# Mutating a minibinder against holo-[acyl-carrier-protein] synthase

A methionine sits amid the β-strands at the chosen site on holo-[acyl-carrier-protein] synthase from Erysipelothrix, with aliphatic residues and serines for neighbours. The starting design, an 80-residue minibinder, laid two helices across this surface. All structures and outcomes here were computed, and none was tested by experiment.

Target sequence: MEHLNLQFQIKPGTDIVYMPRFIDKVDDARWITKILTPKEQTLFYRLQSPKRRLEFICGRFAAKEAYSKAKGVGIGEIDFLDVEILADDLGKPVSECMNVSISHDQDYALAMVIVYENI

Starting binder sequence: SELEELIEYAMEKILEIFAVLLKEGKIKPSAIEEAIQEAAEYFFSLILDENLTLEELKEKIIEYFKENYGIDVSEFFDNQ

Predicted structure:
């Protein structure tokens, strides 16, 4: 039974971000466009609170770094714009390329991902 | 920082365990995101709020998987 299924390599990744690191960049449109896709920017700019905006972009930054770690690629191999993390109706992060969890507590954003690759 | 390193250690171990559970069919793909998020929120808060040693953290992870999944994961820590 097991060998009848397509084999997937399961690649986990995690990253943690100290959000004050980016407090001076959250209003910098040039930086935002390097990190967020156009659809993600739409979600970002709908947020009215500076705190919510910082949490959003730090969470996506952490998730995209976690994705890069899971893929095992070197620096600069993964463009942040190659990964898109939108939201469902409840605001839960969703991605077509991975399972993703984003959490915020105190000054930190934490992302945990699972990437599936065909062997 | 030492705190960030402890968080990263915990999350890497938790993900390693969940990856094995997925591969062995002990947790469904449809349940994995919620399972990861619940574990992440628990340990994230625990580590930020408590002054845990590495040994205490390992014990908490083993306890968590025993209590929530009925699985002994102590082998993931045997080669330290």
């Amino acid at each position: 039974m097991e060998h009848l299924n397509l084999q997937f390599q399961i690649k986990p990744g995690t990253d943690i971000v100290y959000m004050p690191r980016f407090i001076d960049k959250v209003d910098d449109a040039r930086w935002i466009t390097k990190i967020l896709t156009p659809k993600e920017q739409t979600l970002f700019y709908r947020l009215q609170s500076p705190k919510r905006r910082l949490e959003f972009i730090c969470g996506r930054f952490a998730a995209k770094e976690a994705y890069s770690k899971a893929k095992g690629v070197g620096i600069g191999e993964i463009d942040f714009l190659d990964v898109e993390i939108l939201a469902d109706d409840l605001g839960k992060p969703v991605s077509e390329c991975m399972n993703v969890s984003i959490s915020h507590d105190q000054d930190y954003a934490l992302a945990m991902v699972i990437v599936y690759e065909n062997i | 920082s030492e705190l960030e390193e402890l968080i990263e250690y915990a999350m890497e171990k938790i993900l390693e365990i969940f990856a094995v559970l997925l591969k062995e069919g002990k947790i469904k793909p449809s349940a994995i995101e919620e399972a990861i998020q619940e574990a992440a929120e628990y340990f994230f808060s625990l580590i930020l709020d408590e002054n845990l040693t590495l040994e205490e953290l390992k014990e908490k992870i083993i306890e968590y998987f025993k209590e929530n999944y009925g699985i002994d994961v102590s082998e993931f820590f045997d080669n330290q």

Each trial introduced mutations into the incumbent, the best binder up to that point.

## Trial 1: M11K+F44M

With M11K+F44M, predicted affinity fell sharply. Binder M11 had lain against target T14, L110 and M112, while binder F44 covered target S103 to D105, Y108 and L110. The variant could not be placed reliably, perhaps because lysine brought a charge into largely nonpolar surroundings.

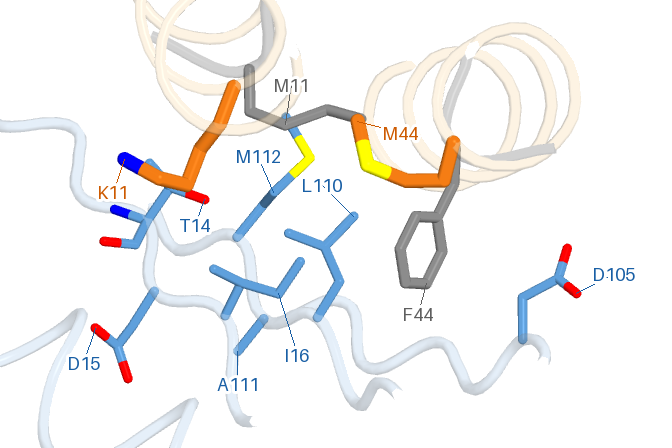
M11K+F44M overlaid on the earlier pose near target T14, L110 and M112, with old side chains gray, new ones orange and target residues blue. In every panel, a dashed line is a polar contact in that particular model; the discussion ignores those that don't recur across predictions.

## Trial 2: L22F+E33D+F44L

L22F+E33D+F44L weakened modelled binding. Binder F22 reached target F8 and Y116 as well as I10, but L44 retained only target D105 and L110. Binder D33, one carbon shorter than glutamate, lost the salt bridge to target K92 and the hydrogen bond to the V100 backbone. These losses plausibly outweighed the gain.

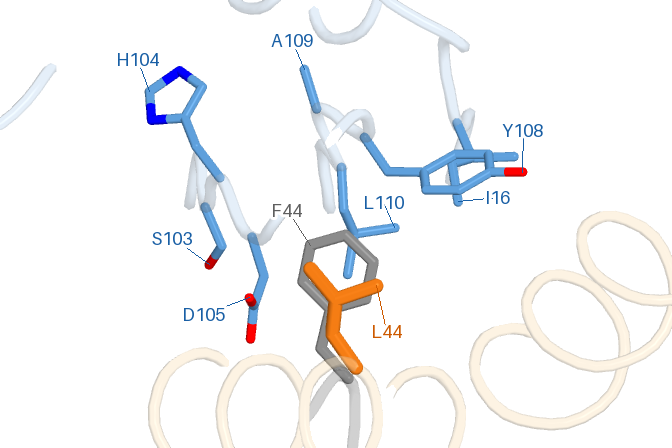
F44L beside target D105, Y108 and L110.

## Trial 3: L22K+K23E+A40I

After L22K+K23E+A40I, the binder was expected to bind much worse. Binder L22 had rested on target I10, K23 had grazed it, and A40 had only brushed target S103, L110 and M112. No dependable pose emerged to reveal which mutation was responsible.

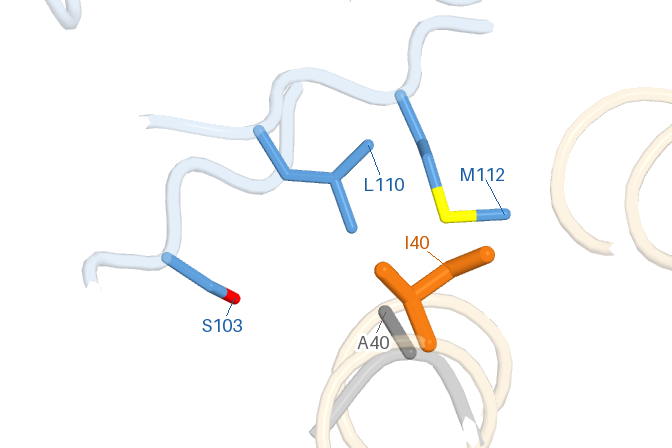
A40I superimposed on the earlier pose, with target S103, L110 and M112.

## Trial 4: E8K+L22M+E41M

E8K+L22M+E41M reduced predicted engagement of the target. Binder K8 removed a like-charge pairing with target D15 but formed no salt bridge. The methionines repeated their predecessors' contacts, with target I10 and, faintly, S103. The contacts left this decline unexplained.

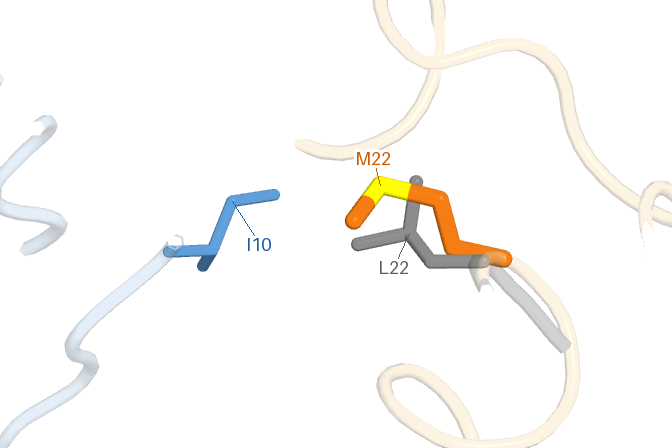
L22M at target I10, with the old binder overlaid on the new pose.

## Trial 5: E41G+F44K+D49S

With E41G+F44K+D49S, computed affinity dropped steeply. The binder adopted another pose, with K44 beside target F8 and I10, far along the sequence from its former partners. Binder S49 lost the hydrogen bond to target Q106, and G41 made no lasting contact. The patch around target L110 may have been inhospitable to a charge at binder position 44.

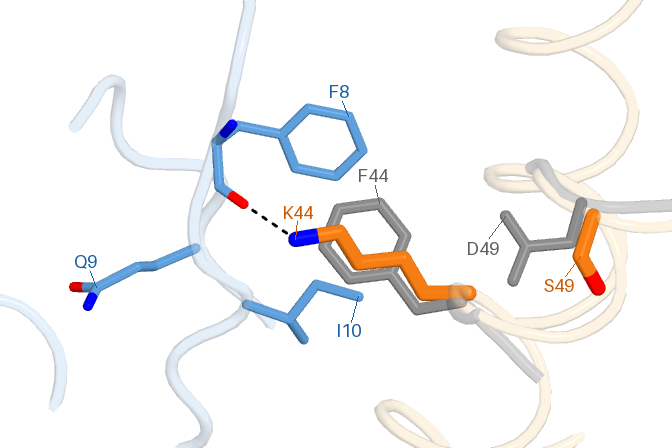
F44K+D49S with target F8, Q9 and I10, the old binder superimposed on the new pose.

## Trial 6: E4Q+A19M+F44M

E4Q+A19M+F44M greatly weakened predicted binding. Binder E4 had touched target I16 and Y108, A19 had just reached target I10, and F44 had covered the patch around target L110. The variant had no reliable placement. F44M recurred from trial 1, but neither trial isolated it.

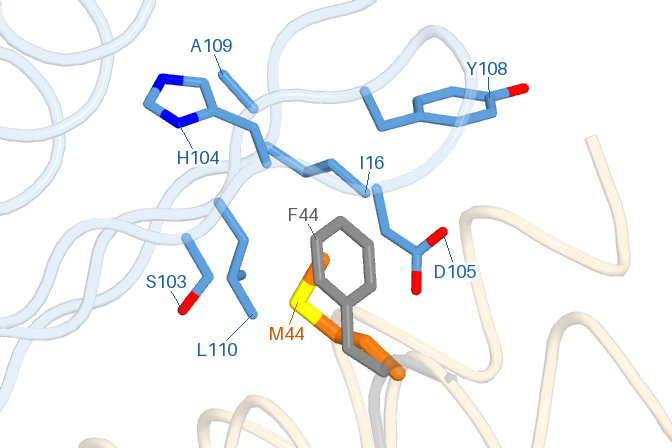
F44M laid onto the earlier pose near target H104, Y108 and L110.

## Trial 7: Q37M+L48R

Q37M+L48R lowered the expected affinity. In a changed pose, binder position 37 moved from target S101 to P12, G13 and T14, and position 48 left target D105, Q106 and Y108 for I10. Trading a polar side chain for a nonpolar one, and the reverse, may have unsettled the original fit.

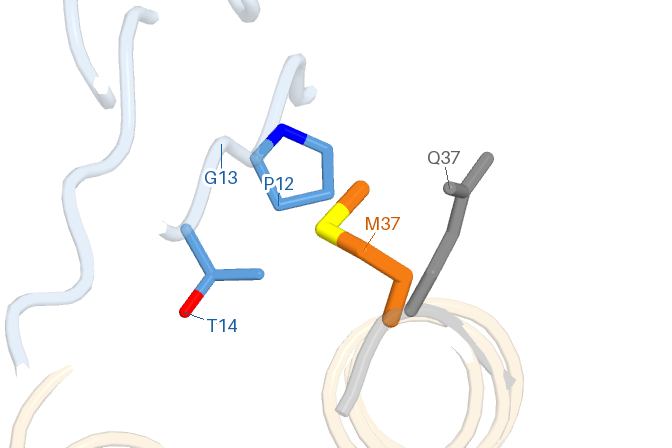
Q37M against target P12, G13 and T14, with the old binder laid onto the new pose.

## Trial 8: L3I+I32R+F44V

L3I+I32R+F44V cut predicted engagement severely. Binder L3 had only skimmed target Y108, whereas I32 had leaned on target N99. No pose was trustworthy, although a short valine would probably have covered little of the surface beneath binder F44.

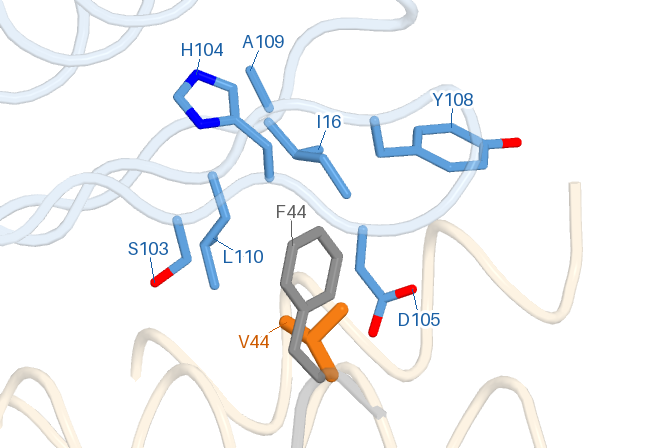
F44V overlaid on the earlier pose, facing target S103, D105 and L110.

## Trial 9: E8Y+E33D+F44E

With E8Y+E33D+F44E, modelled affinity fell a long way, and the binder's position was uncertain. Binder E8 had lain by target D15 and I16. E33D repeated the shortening that had cost a salt bridge, and F44E would have set a carboxylate near target D105, a likely repulsion.

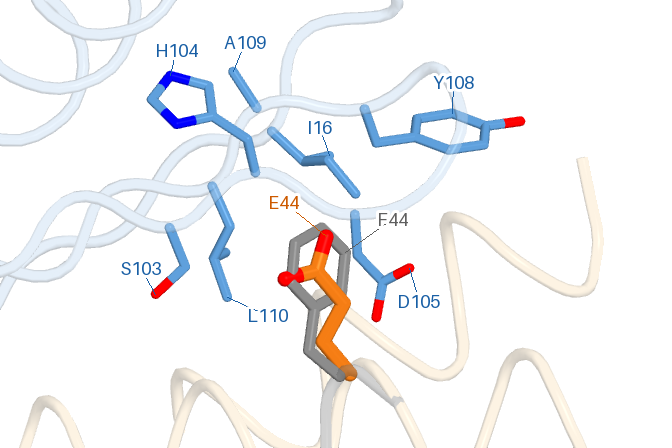
F44E on the earlier pose, near target D105, Y108 and L110.

## Trial 10: M11G+L15V+A40E

M11G+L15V+A40E strengthened predicted binding greatly, and the variant became the incumbent. Where alanine had hardly touched, binder E40 hydrogen-bonded to target S101 and S103 and to the backbone of S103 and M112, while also lying against L110. Hydroxyls and backbone amides make good partners for a carboxylate.

Binder G11 and V15 touched less of the target than their predecessors and may have let the helices settle closer. Elsewhere, binder E8 gained a salt bridge to target K69, while binder D49 lost its bond to target Q106. No mutation could be credited alone.

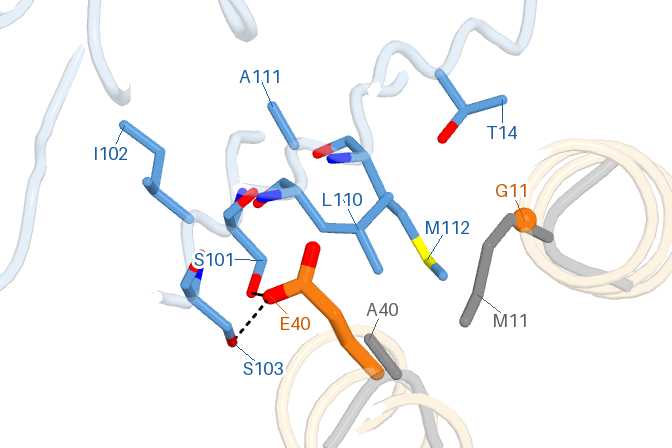
A40E and M11G among target T14, S101, S103 and M112.

## Trial 11: I7F+L22Y+E40N

I7F+L22Y+E40N left the binder with much lower computed affinity than the new incumbent. Binder N40 still bonded to both target serines but lost the backbone bonds, suggesting that glutamate's reach or charge mattered. Binder F7 exchanged target L110 for Y108, and Y22 kept leucine's partners.

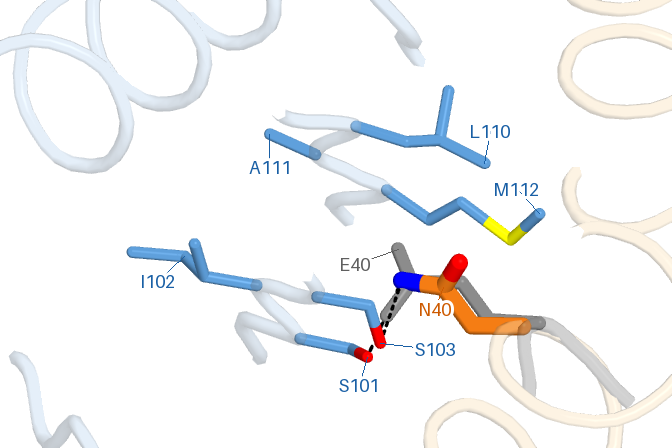
E40N beside target S101, S103 and M112.

## Trial 12: E4D+E8N+L48R

E4D+E8N+L48R sharply reduced expected engagement, and no pose could be trusted. Binder E4 had touched target Y108. E8N removed the charge paired with target K69, and L48R replaced a leucine seated on target D105, Q106 and Y108. Any of the three could have contributed.

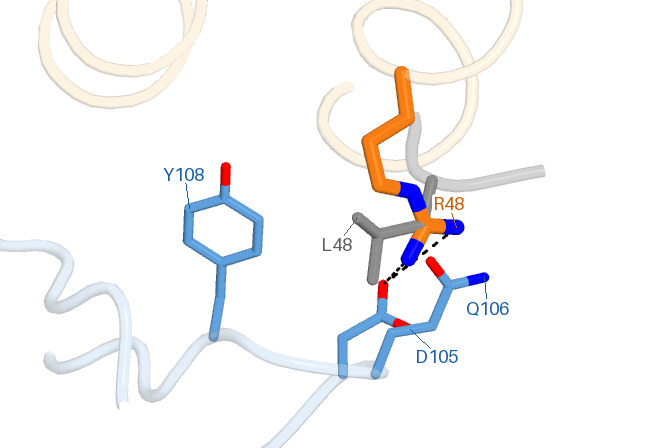
L48R with target D105, Q106 and Y108.

## Trial 13: I36M+Q37H

With I36M+Q37H, predicted affinity rose, and both mutations were carried forward. Binder M36 kept target M112 and I114 and extended over N99, V100 and S101, as a long, flexible side chain can. Binder H37 hydrogen-bonded to target S101 and S103, where glutamine had made only glancing contacts. Either mutation, or both, could have supplied the gain.

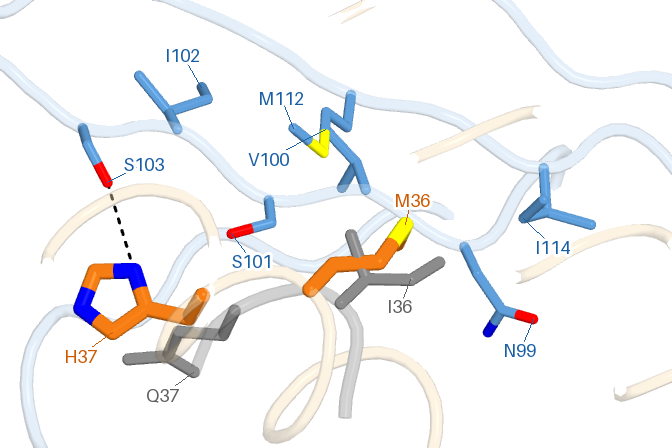
I36M+Q37H along target N99 to S103, M112 and I114.

## Trial 14: E16R+I32Y+E33R

E16R+I32Y+E33R made modelled binding far weaker. Binder R16 settled against target P12, and Y32 added target I114. Binder R33, however, gave up target K92, N99 and V100 for a salt bridge to D88. That single ion pair seemed a poor substitute for glutamate's network.

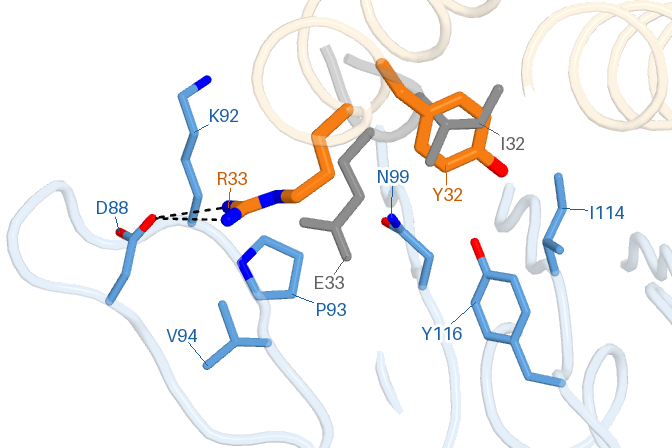
E33R and I32Y near target D88, K92, N99 and I114.

## Trial 15: E4D+E8R+F44M

E4D+E8R+F44M raised the expected affinity, and the variant became the incumbent. Binder D4 hydrogen-bonded to target Y108, and R8 formed a salt bridge with target D15 despite lying near the like-charged K69. Binder M44 lost target Y108 and A109 but still covered S103 to D105 and L110, and binder D49 regained target Q106. E4D and F44M had both appeared in losing variants, so their effects probably depended on the accompanying mutations.

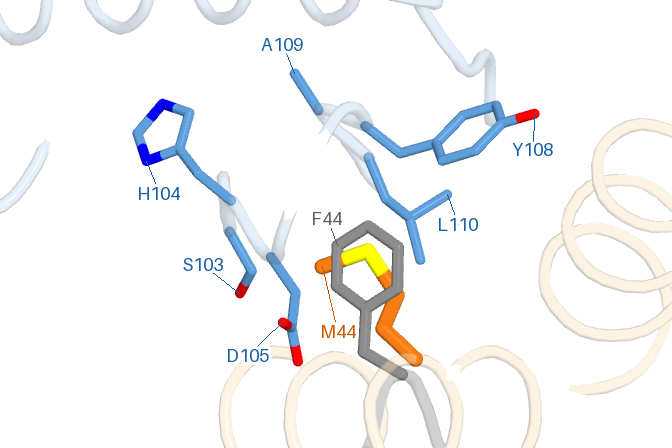
F44M against target S103, H104, D105 and L110.

## Trial 16: D4S+S30L+E40V

D4S+S30L+E40V diminished predicted engagement. Binder V40 still touched target L110 and M112 but offered no hydrogen bonds, again pointing to the value of glutamate there. Binder S4 lost the bond to target Y108, L30 found no stable contact, and the salt bridge from binder R8 to target D15 disappeared.

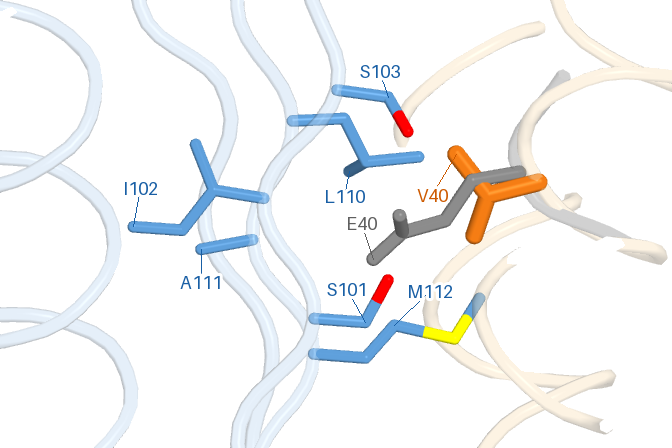
E40V facing target S101, S103, L110 and M112.

## The final design

The best design came from trial 15 and carried E4D+E8R+M11G+L15V+I36M+Q37H+A40E+F44M. Its interface was modelled with confidence, and its predicted binding far exceeded that of the start.

Final binder sequence: SELDELIRYAGEKIVEIFAVLLKEGKIKPSAIEEAMHEAEEYFMSLILDENLTLEELKEKIIEYFKENYGIDVSEFFDNQ

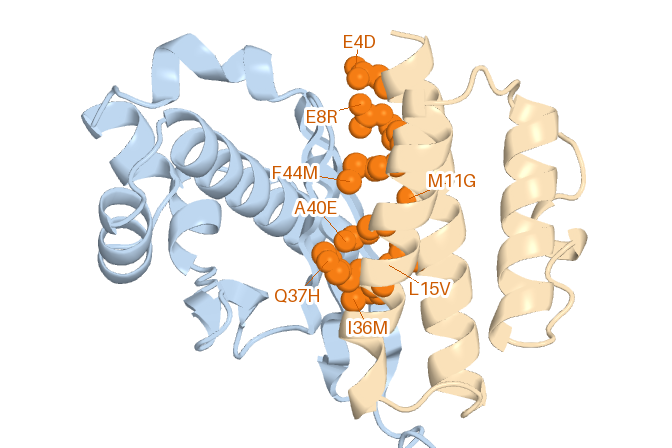
The final complex, with the target pale blue, the binder pale orange and side chains that differ from the start as orange spheres.

## What the target wants

The predictions favored a polar centre surrounded by nonpolar packing. Binder E40 and H37 engaged target S101 and S103, while binder E33 held target K92, N99 and V100. Around them, the best design placed methionines at binder positions 36 and 44, leucines at 22 and 48, and small residues at 11 and 15, facing target M112. At the edge, binder D4 and R8 complemented target Y108 and D15.

The predictions disfavored variants that shortened or reversed the charge of binder E33, replaced E40 with asparagine or valine, or put a charge at binder position 11, 44 or 48. Because mutations always came in groups, each of these preferences remained an inference.